Side-chain replacements in a minibinder for a Deinococcus DM13 protein

The starting design is a 77-residue minibinder that rests helices 1 and 3 against its target, a DM13 domain-containing protein from Deinococcus. Every structure and outcome here reflects how a computer model sees the interface, and none comes from an experiment.

Target sequence: MTLPHTLSHSLLAAALLLLPSVAQTTPVPSKTVLASGPLLNLDGQEVGQVHLEQQDGRVYVQVRGAGRAAGANLELLVSASSRALRAGDHGGPGQGAIRISSIQRGDVRSLLPATLLPSSVRSVWVWCPAVKLPSARALLNRSAQ

Starting binder: SNSEYKKELEEELEYYMEEYRDELDELYEKFEELDDDLTDDEKIDKVLRKFMPNLDPEAFEPFYHLLKRFIKFKRKR

This is the structural model for those sequences.
């Protein structure tokens, strides 16, 4: 599984540099940001950032600034909806919101389950189940390509 | 897009305020009974700690911001 089937661009770089040169210097990005958005509290203040990142064939939800309370038990949810969650509804933001991680500190990097299409993630929520309110949430903006 | 995002935030707040209307109305009454020498933030902190003393630490902050926005909503008209 370590074979060079992934080196189409490496072959081009190698052809330019290996006759008779050392390793090429062209950087290859290690991750790609698919979507991002500011993390806002209920007062509308930006408290952090959310990135949806692709790295090594996997997709991660990267959250920074989700809260600083020691021992806090918050949930990281993803949703296909950009609309506000009704507090009385079960399961967090929207009817299809999915919990992907717990948060005890303000920063988290969680694997997006492979069963979810990255393109279907429209919002990310830091959810407080004790009072059924978001501590913060982000609407994701896609990197248009 | 900025106006669309701002509109969605206002709808979200109105939704949560309506879901907690009874609690927010009671807390607002207690907020108004406090000494005018206190700042709004000091009053909100006192009201939540006195009348909702069992809030978990992670629940205090979101509820604080919801009440603060509710007070602003009440003061606008």
């Amino acid at each position: 599984m370590t074979l060079p089937h992934t080196l189409s661009h490496s072959l081009l770089a190698a052809a330019l540099l290996l006759l008779p040169s050392v390793a090429q210097t062209t950087p290859v990005p290690s991750k790609t940001v698919l979507a991002s958005g500011p993390l806002l509290n209920l007062d509308g203040q930006e408290v952090g950032q959310v990135h949806l990142e692709q790295q090594d064939g996997r997709v991660y939800v990267q959250v920074r600034g989700a809260g600083r309370a020691a021992g806090a038990n918050l949930e990281l949810l993803v949703s296909a909806s950009s609309r506000a969650l009704r507090a009385g509804d079960h399961g967090g933001p929207g009817q299809g919101a999915i919990r992907i991680s717990s948060i005890q500190r303000g920063d988290v990097r969680s694997l997006l389950p492979a069963t979810l299409l990255p393109s279907s993630v429209r919002s990310v929520w830091v959810w407080c189940p004790a009072v059924k309110l978001p501590s913060a949430r982000a609407l994701l903006n896609r990197s248009a390509q | 897009s900025n106006s669309e995002y701002k509109k969605e935030l206002e709808e979200e707040l109105e939704y949560y305020m309506e879901e907690y209307r009874d609690e927010l109305d009671e807390l607002y009454e207690k907020f108004e009974e406090l000494d005018d020498d206190l700042t709004d933030d000091e009053k909100i902190d006192k009201v939540l700690r006195k009348f909702m003393p069992n809030l978990d630490p992670e629940a205090f902050e979101p509820f604080y911001h919801l009440l603060k926005r509710f007070i602003k909503f009440k003061r606008k008209r």

Along helix 1, binder Y5, L9 and L13 meet a target surface formed by L40, L42, R137 and L139. Binder E12 forms a salt bridge with target R137, while binder Y16 and Y20 pack on target L133 and hydrogen-bond to the target backbone. Helix 3 touches target L74, V131 and L133, and its H65 and R69 meet target D43.

Each step makes replacements in the binder and is compared with the reference, the best design up to that point.

Step 1. What does L9I/T39S do, in helix 1 and a loop?

Result: The predicted binding is about unchanged, so neither replacement is kept. Binder I9, branched closer to the backbone than leucine, still touches target R137 and adds target L40. Position 39 has no steady contact either way. Lost packing on target A87 and S135 may offset the gain.

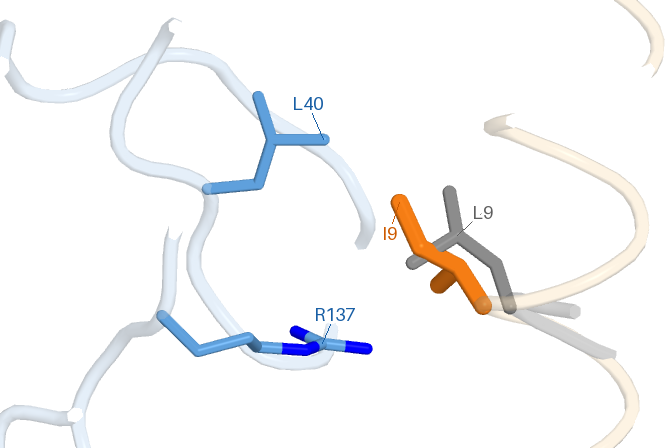
L9I beside target L40 and R137, with the old side chain gray, the new one orange and target residues blue. Throughout, dashed lines are the polar contacts of just the one model drawn; only those that persist from model to model count as bonds in the text.

Step 2. What about L9I/E19Y, both in helix 1?

Result: The modelled interaction gets weaker, and the pair is dropped. Binder I9 only grazes target L42 and R137. Binder Y19 settles on target A87, which the glutamate hardly reached, while binder Y15 and Y16 lose that contact and binder R69 stops packing on target D43. The new ring may crowd its neighbours, though its effect is not isolated.

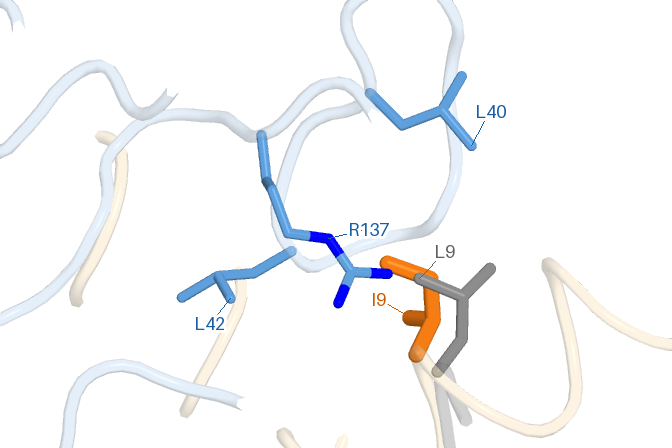
L9I with target L40, L42 and R137.

Step 3. How does Y16Q, in helix 1, fare?

Result: It is predicted to destabilize the complex severely and is discarded. Binder Y16 packs on target L42, A87, L133 and P134 and hydrogen-bonds to the backbone of target L85. With glutamine, no reliable binding arrangement emerges. It can form hydrogen bonds but presumably lacks the reach and broad face this site needs.

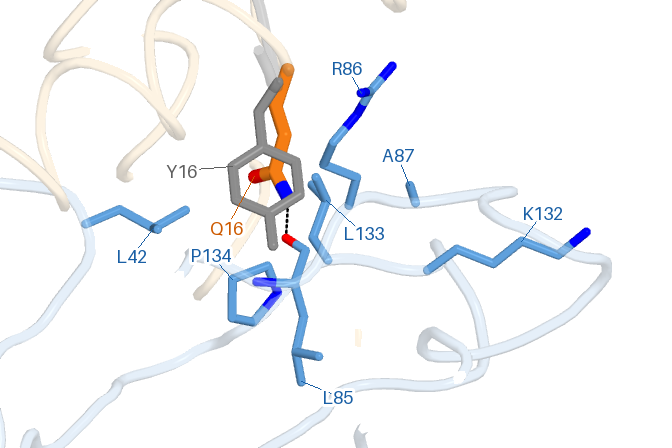
Y16Q among target L42, L85, A87, L133 and P134.

Step 4. What follows from Y16H/E58H, in helices 1 and 3?

Result: The predicted effect is strongly negative, and the reference stands. The binder cannot be placed with confidence. Histidine's smaller ring may fail to span target L85 and L133 as tyrosine does, but the glutamate against target A72, N73 and L74 is also gone, so either replacement could contribute.

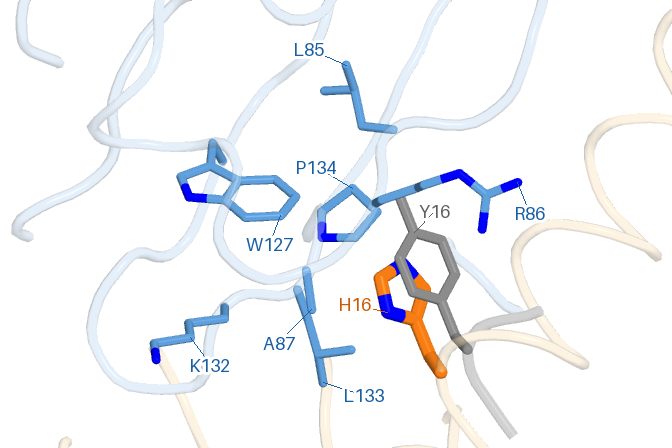
Y16H near target L85, W127, L133 and P134.

Step 5. What does E12K/F63M do, in the same helices?

Result: This variant is predicted to bind far more weakly and is set aside. Its position on the target is uncertain. Lysine puts a positive charge where binder E12 pairs with the positive target R137, a plausible source of repulsion. Binder F63 only brushes target V131 and L133 in the reference, and its replacement's share is unknown.

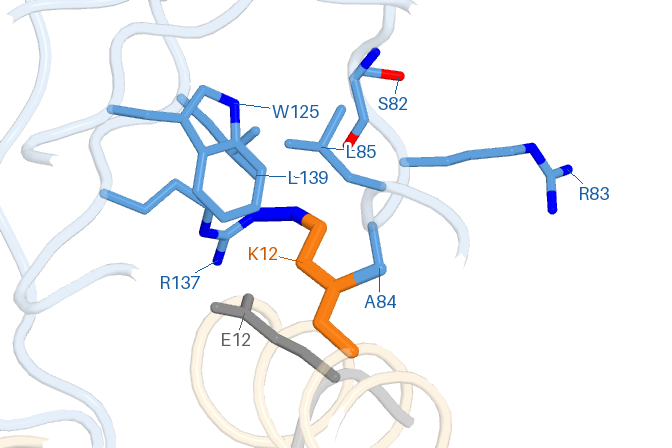
E12K with target A84, W125 and R137.

Step 6. And E12I/H65S, again in helices 1 and 3?

Result: The pair is predicted to stabilize the complex and becomes the reference. Binder I12 gives up the salt bridge but packs on target A84, W125 and R137, whose long side chain offers nonpolar surface too. Binder S65 trades histidine's packing on target N41 and D43 for a hydrogen bond to D43. Binder Y5 also gains contacts with target P38 and N141, while binder Y16 leaves target L42 and A87. The credit cannot be divided between the replacements.

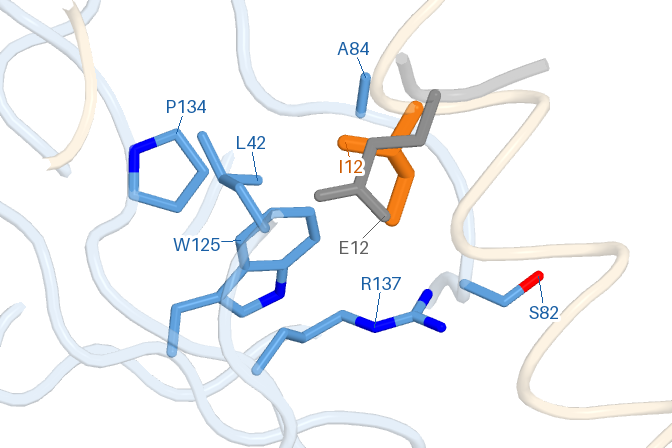
E12I with target A84, W125 and R137.

Step 7. How does Y5E/E19D, in helix 1, compare?

Result: The predicted effect is neutral, and the pair is not kept. Binder E5 still touches target L40 and forms a salt bridge with target R137, perhaps making up for tyrosine's contacts with target P38, L139 and N141. Position 19 has no lasting contact before or after. Binder Y20 loses a hydrogen bond to the backbone of target K132.

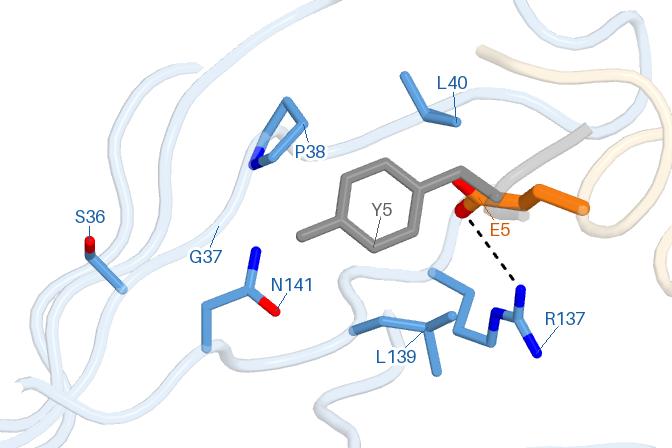
Y5E near target P38, L40, R137, L139 and N141.

Step 8. What does E58V do in helix 3?

Result: The modelled interaction holds about level, so E58 stays. Both side chains pack on target A69, suggesting that this contact needs no negative charge.

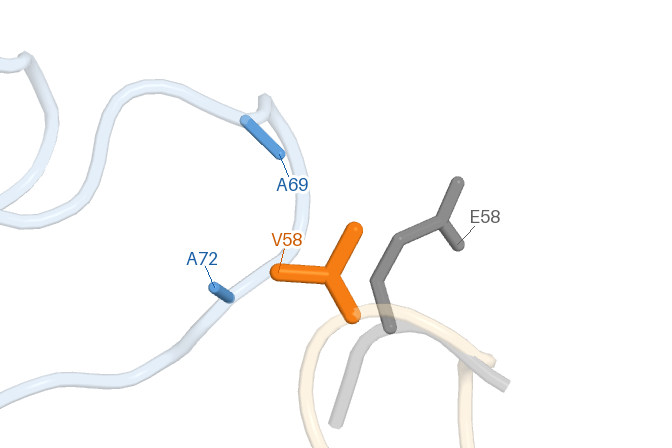
E58V beside target A69 and A72.

Step 9. What about E4R/I12F, in helix 1?

Result: The modelled interaction gets much weaker, and both are dropped. Position 4 stays clear of the target, and binder F12 touches target A84, W125 and R137 just as isoleucine does. However, binder Y5 and Y20 lose hydrogen bonds to target N141 and K132, respectively. The bulkier ring may nudge the helix out of place, though the charge reversal could also matter.

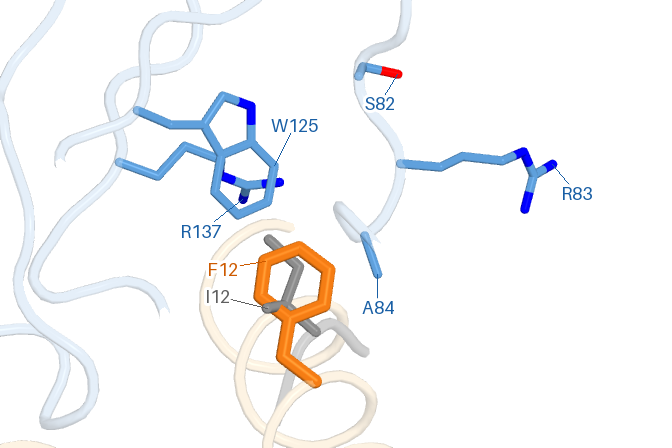
I12F with target A84, W125 and R137.

Step 10. How does Y5M/L13M, also in helix 1, fare?

Result: It is predicted to bind more weakly and is not adopted. Binder M5 keeps target P38 and L40 but loses L139 and N141, while binder M13 touches target L42 as leucine does. Binder E8 gains target R83, but binder Y15 and Y16 leave target A84, and Y16 loses its hydrogen bond to target L85. Since step 7 tolerates losing Y5, the flexible methionine at 13 is a suspect, though an unproven one.

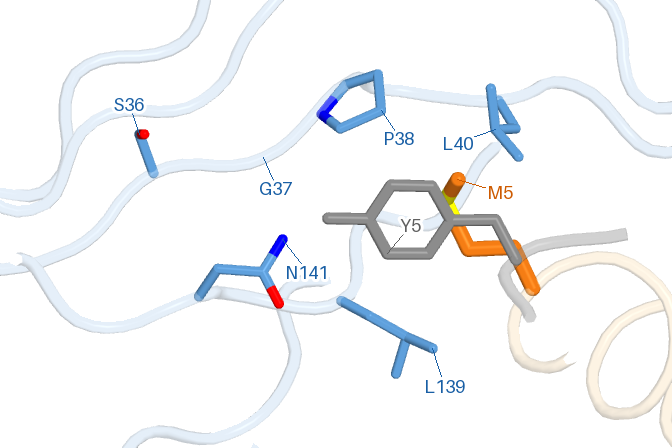
Y5M near target P38, L40, L139 and N141.

Step 11. What does Y20H do in helix 1?

Result: The predicted effect is positive, and H20 joins the reference. Histidine preserves tyrosine's hydrogen bonds to the backbone of target V131 and K132 and its packing on target L133, and adds packing on K132. The smaller polar ring seems to fit more snugly against this stretch of backbone.

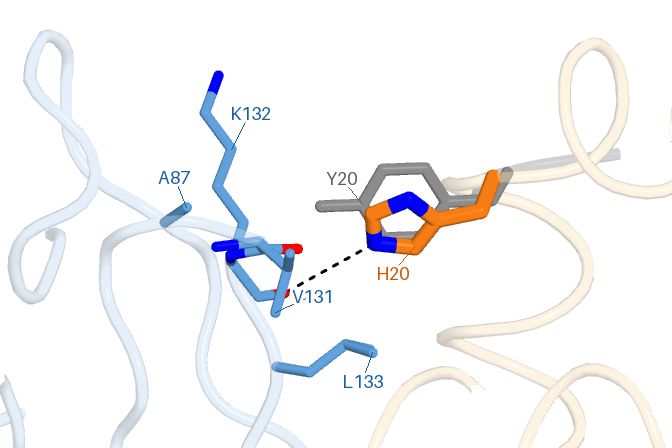
Y20H with target V131, K132 and L133.

Step 12. What follows from M17I/F70Y, in helices 1 and 3?

Result: Predicted binding hardly changes, and the reference remains. Neither position touches the target consistently, before or after, which probably explains the indifference.

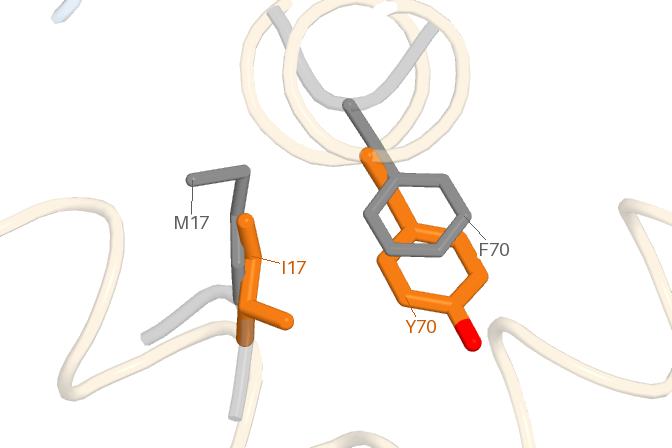
M17I and F70Y, with no target residue near enough to draw.

Step 13. What about L55W, in the loop before helix 3?

Result: It is predicted to destabilize the complex greatly, so L55 stays. The leucine skims target V131, whereas tryptophan finds no steady partner and the binder shifts. Binder H20 loses its hydrogen bond to target V131, and binder E58 leaves target A72 and L74. The large ring probably cannot be accommodated in the earlier arrangement.

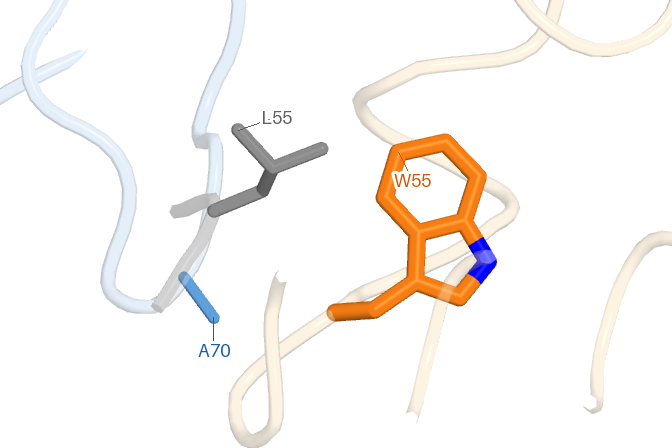
L55W near target A70, with the old binder laid onto the new pose.

Step 14. How does I12K fare in helix 1?

Result: The predicted effect is sharply negative, and it is discarded. Isoleucine's packing on target A84, W125 and R137 gives way to no dependable pose. Lysine is the only change here, which supports the suspicion from step 5 that a positive charge suits this site poorly.

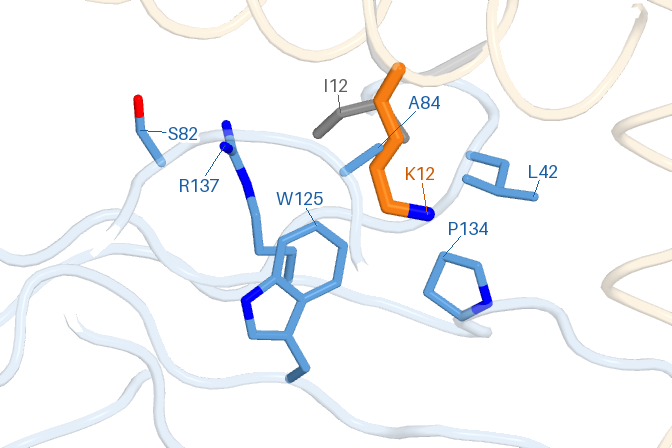
I12K near target A84, W125 and R137, with the variant laid onto the earlier design's pose.

Step 15. And I12H at the same position?

Result: This variant is predicted to bind far more weakly, so I12 stays. Again the placement is unreliable. A rigid, polar ring probably fits poorly against target W125 and R137. Polarity alone is not the explanation, since the original glutamate sits there with a salt bridge.

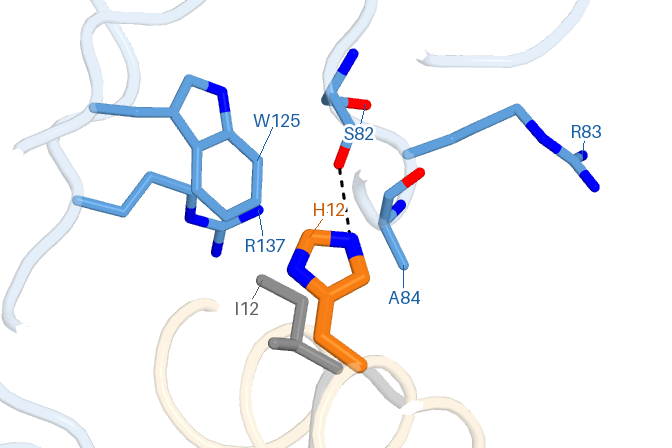
I12H with target A84, W125 and R137.

Step 16. What does Y16Q/L55H do, in helix 1 and the loop before helix 3?

Result: The modelled interaction weakens drastically, and neither is kept. No trustworthy pose remains. The tyrosine removed here packs on target A84, W127, L133 and P134 and hydrogen-bonds to target L85. Y16Q alone is damaging in step 3, so little can be learned about histidine at 55, where leucine skims target V131.

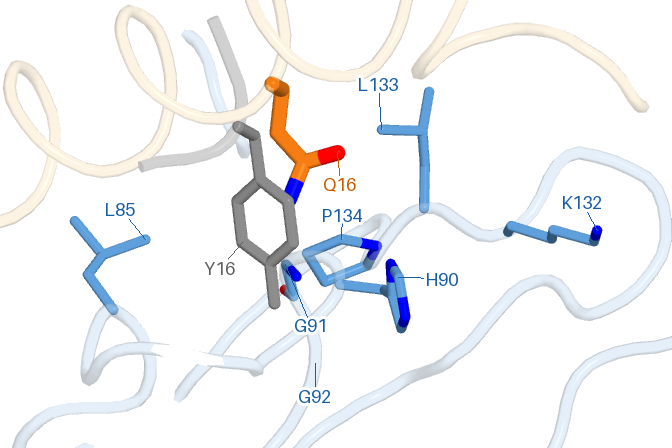
Y16Q near target L85, L133 and P134.

Step 17. What about L9I/D56G, in helix 1 and that same loop?

Result: The variant is predicted to bind more tightly and becomes the reference. Binder I9 packs on target L40 as well as L42, extending leucine's nonpolar contact. Glycine removes binder D56's faint touch on target N73 and may let the loop relax. L9I brings no net gain in steps 1 and 2, so the benefit may depend on G56 or on replacements adopted since.

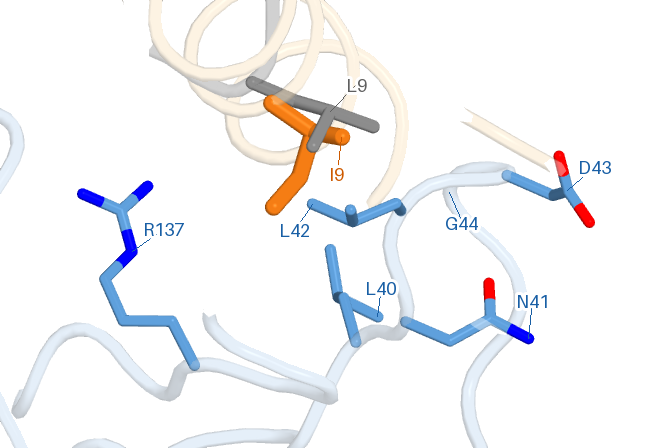
L9I with target L40, L42 and R137.

Step 18. How does I12W/Y16F, in helix 1, compare?

Result: The predicted effect is heavily negative, and the pair is dropped. Binder W12 adds target L42 and P134 to isoleucine's W125 and R137. Binder F16 keeps target W127, L133 and P134 but loses A84 and, lacking a hydroxyl, the hydrogen bond to L85. Binder E11 and Y15 gain contacts, while binder E58 loses a hydrogen bond to target A69. Excess bulk at 12, the missing hydroxyl, or both may outweigh the gains.

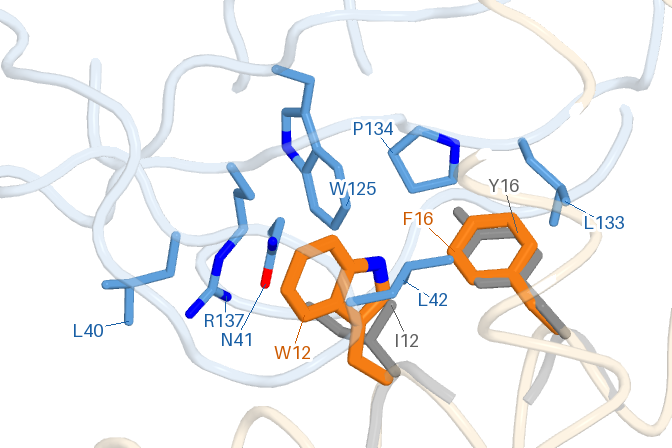
I12W and Y16F among target L42, W125, L133, P134 and R137.

Step 19. What does Y5T do in helix 1?

Result: Predicted binding stays much the same, and Y5 is retained. Threonine keeps target L40 but gives up P38 and L139, suggesting that those outer contacts add little.

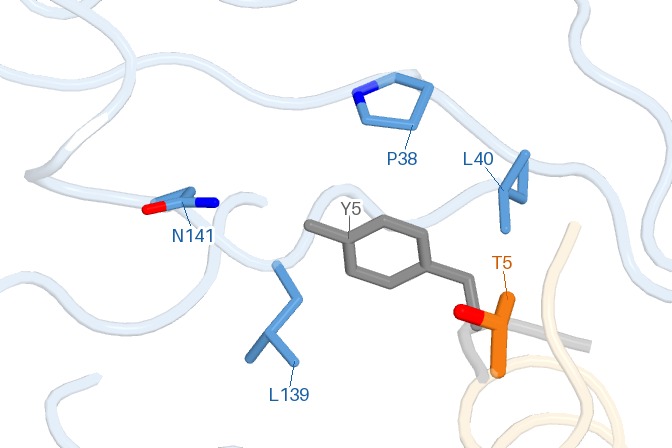
Y5T near target P38, L40 and L139.

The best design overall is the reference from step 17, carrying L9I/E12I/Y20H/D56G/H65S. Its interface is modelled with confidence, and it is predicted to bind far more tightly than the start.

Final binder: SNSEYKKEIEEILEYYMEEHRDELDELYEKFEELDDDLTDDEKIDKVLRKFMPNLGPEAFEPFYSLLKRFIKFKRKR

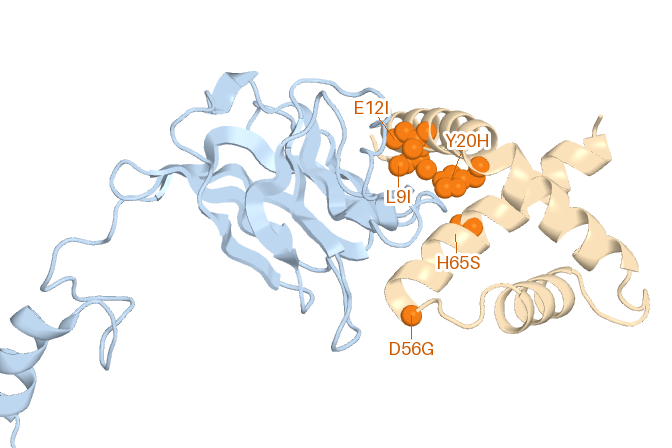
The whole final complex, with the target pale blue, the binder pale orange and side chains that differ from the start as orange spheres.

The predictions favor an interface built around binder positions 12, 16 and 20. Position 12 does best with compact, nonpolar isoleucine against target W125 and R137. Position 16 favors tyrosine, with its ring on target W127, L133 and P134 and its hydroxyl toward the backbone of target L85. Position 20 prefers histidine along target V131 to L133. Binder I9 and L13 cover the nonpolar target L40 and L42, and helix 3 adds packing on target V131 and L133. Binder S65, hydrogen-bonded to target D43, and G56 belong to favored pairs but are not tested alone.

Position 5 tolerates glutamate or threonine, and position 58 tolerates valine. The predictions argue against lysine or histidine at 12, glutamine at 16 and tryptophan at 55. Large rings at 12 and other substitutes for Y16 also look unfavorable, though that evidence comes only from paired replacements.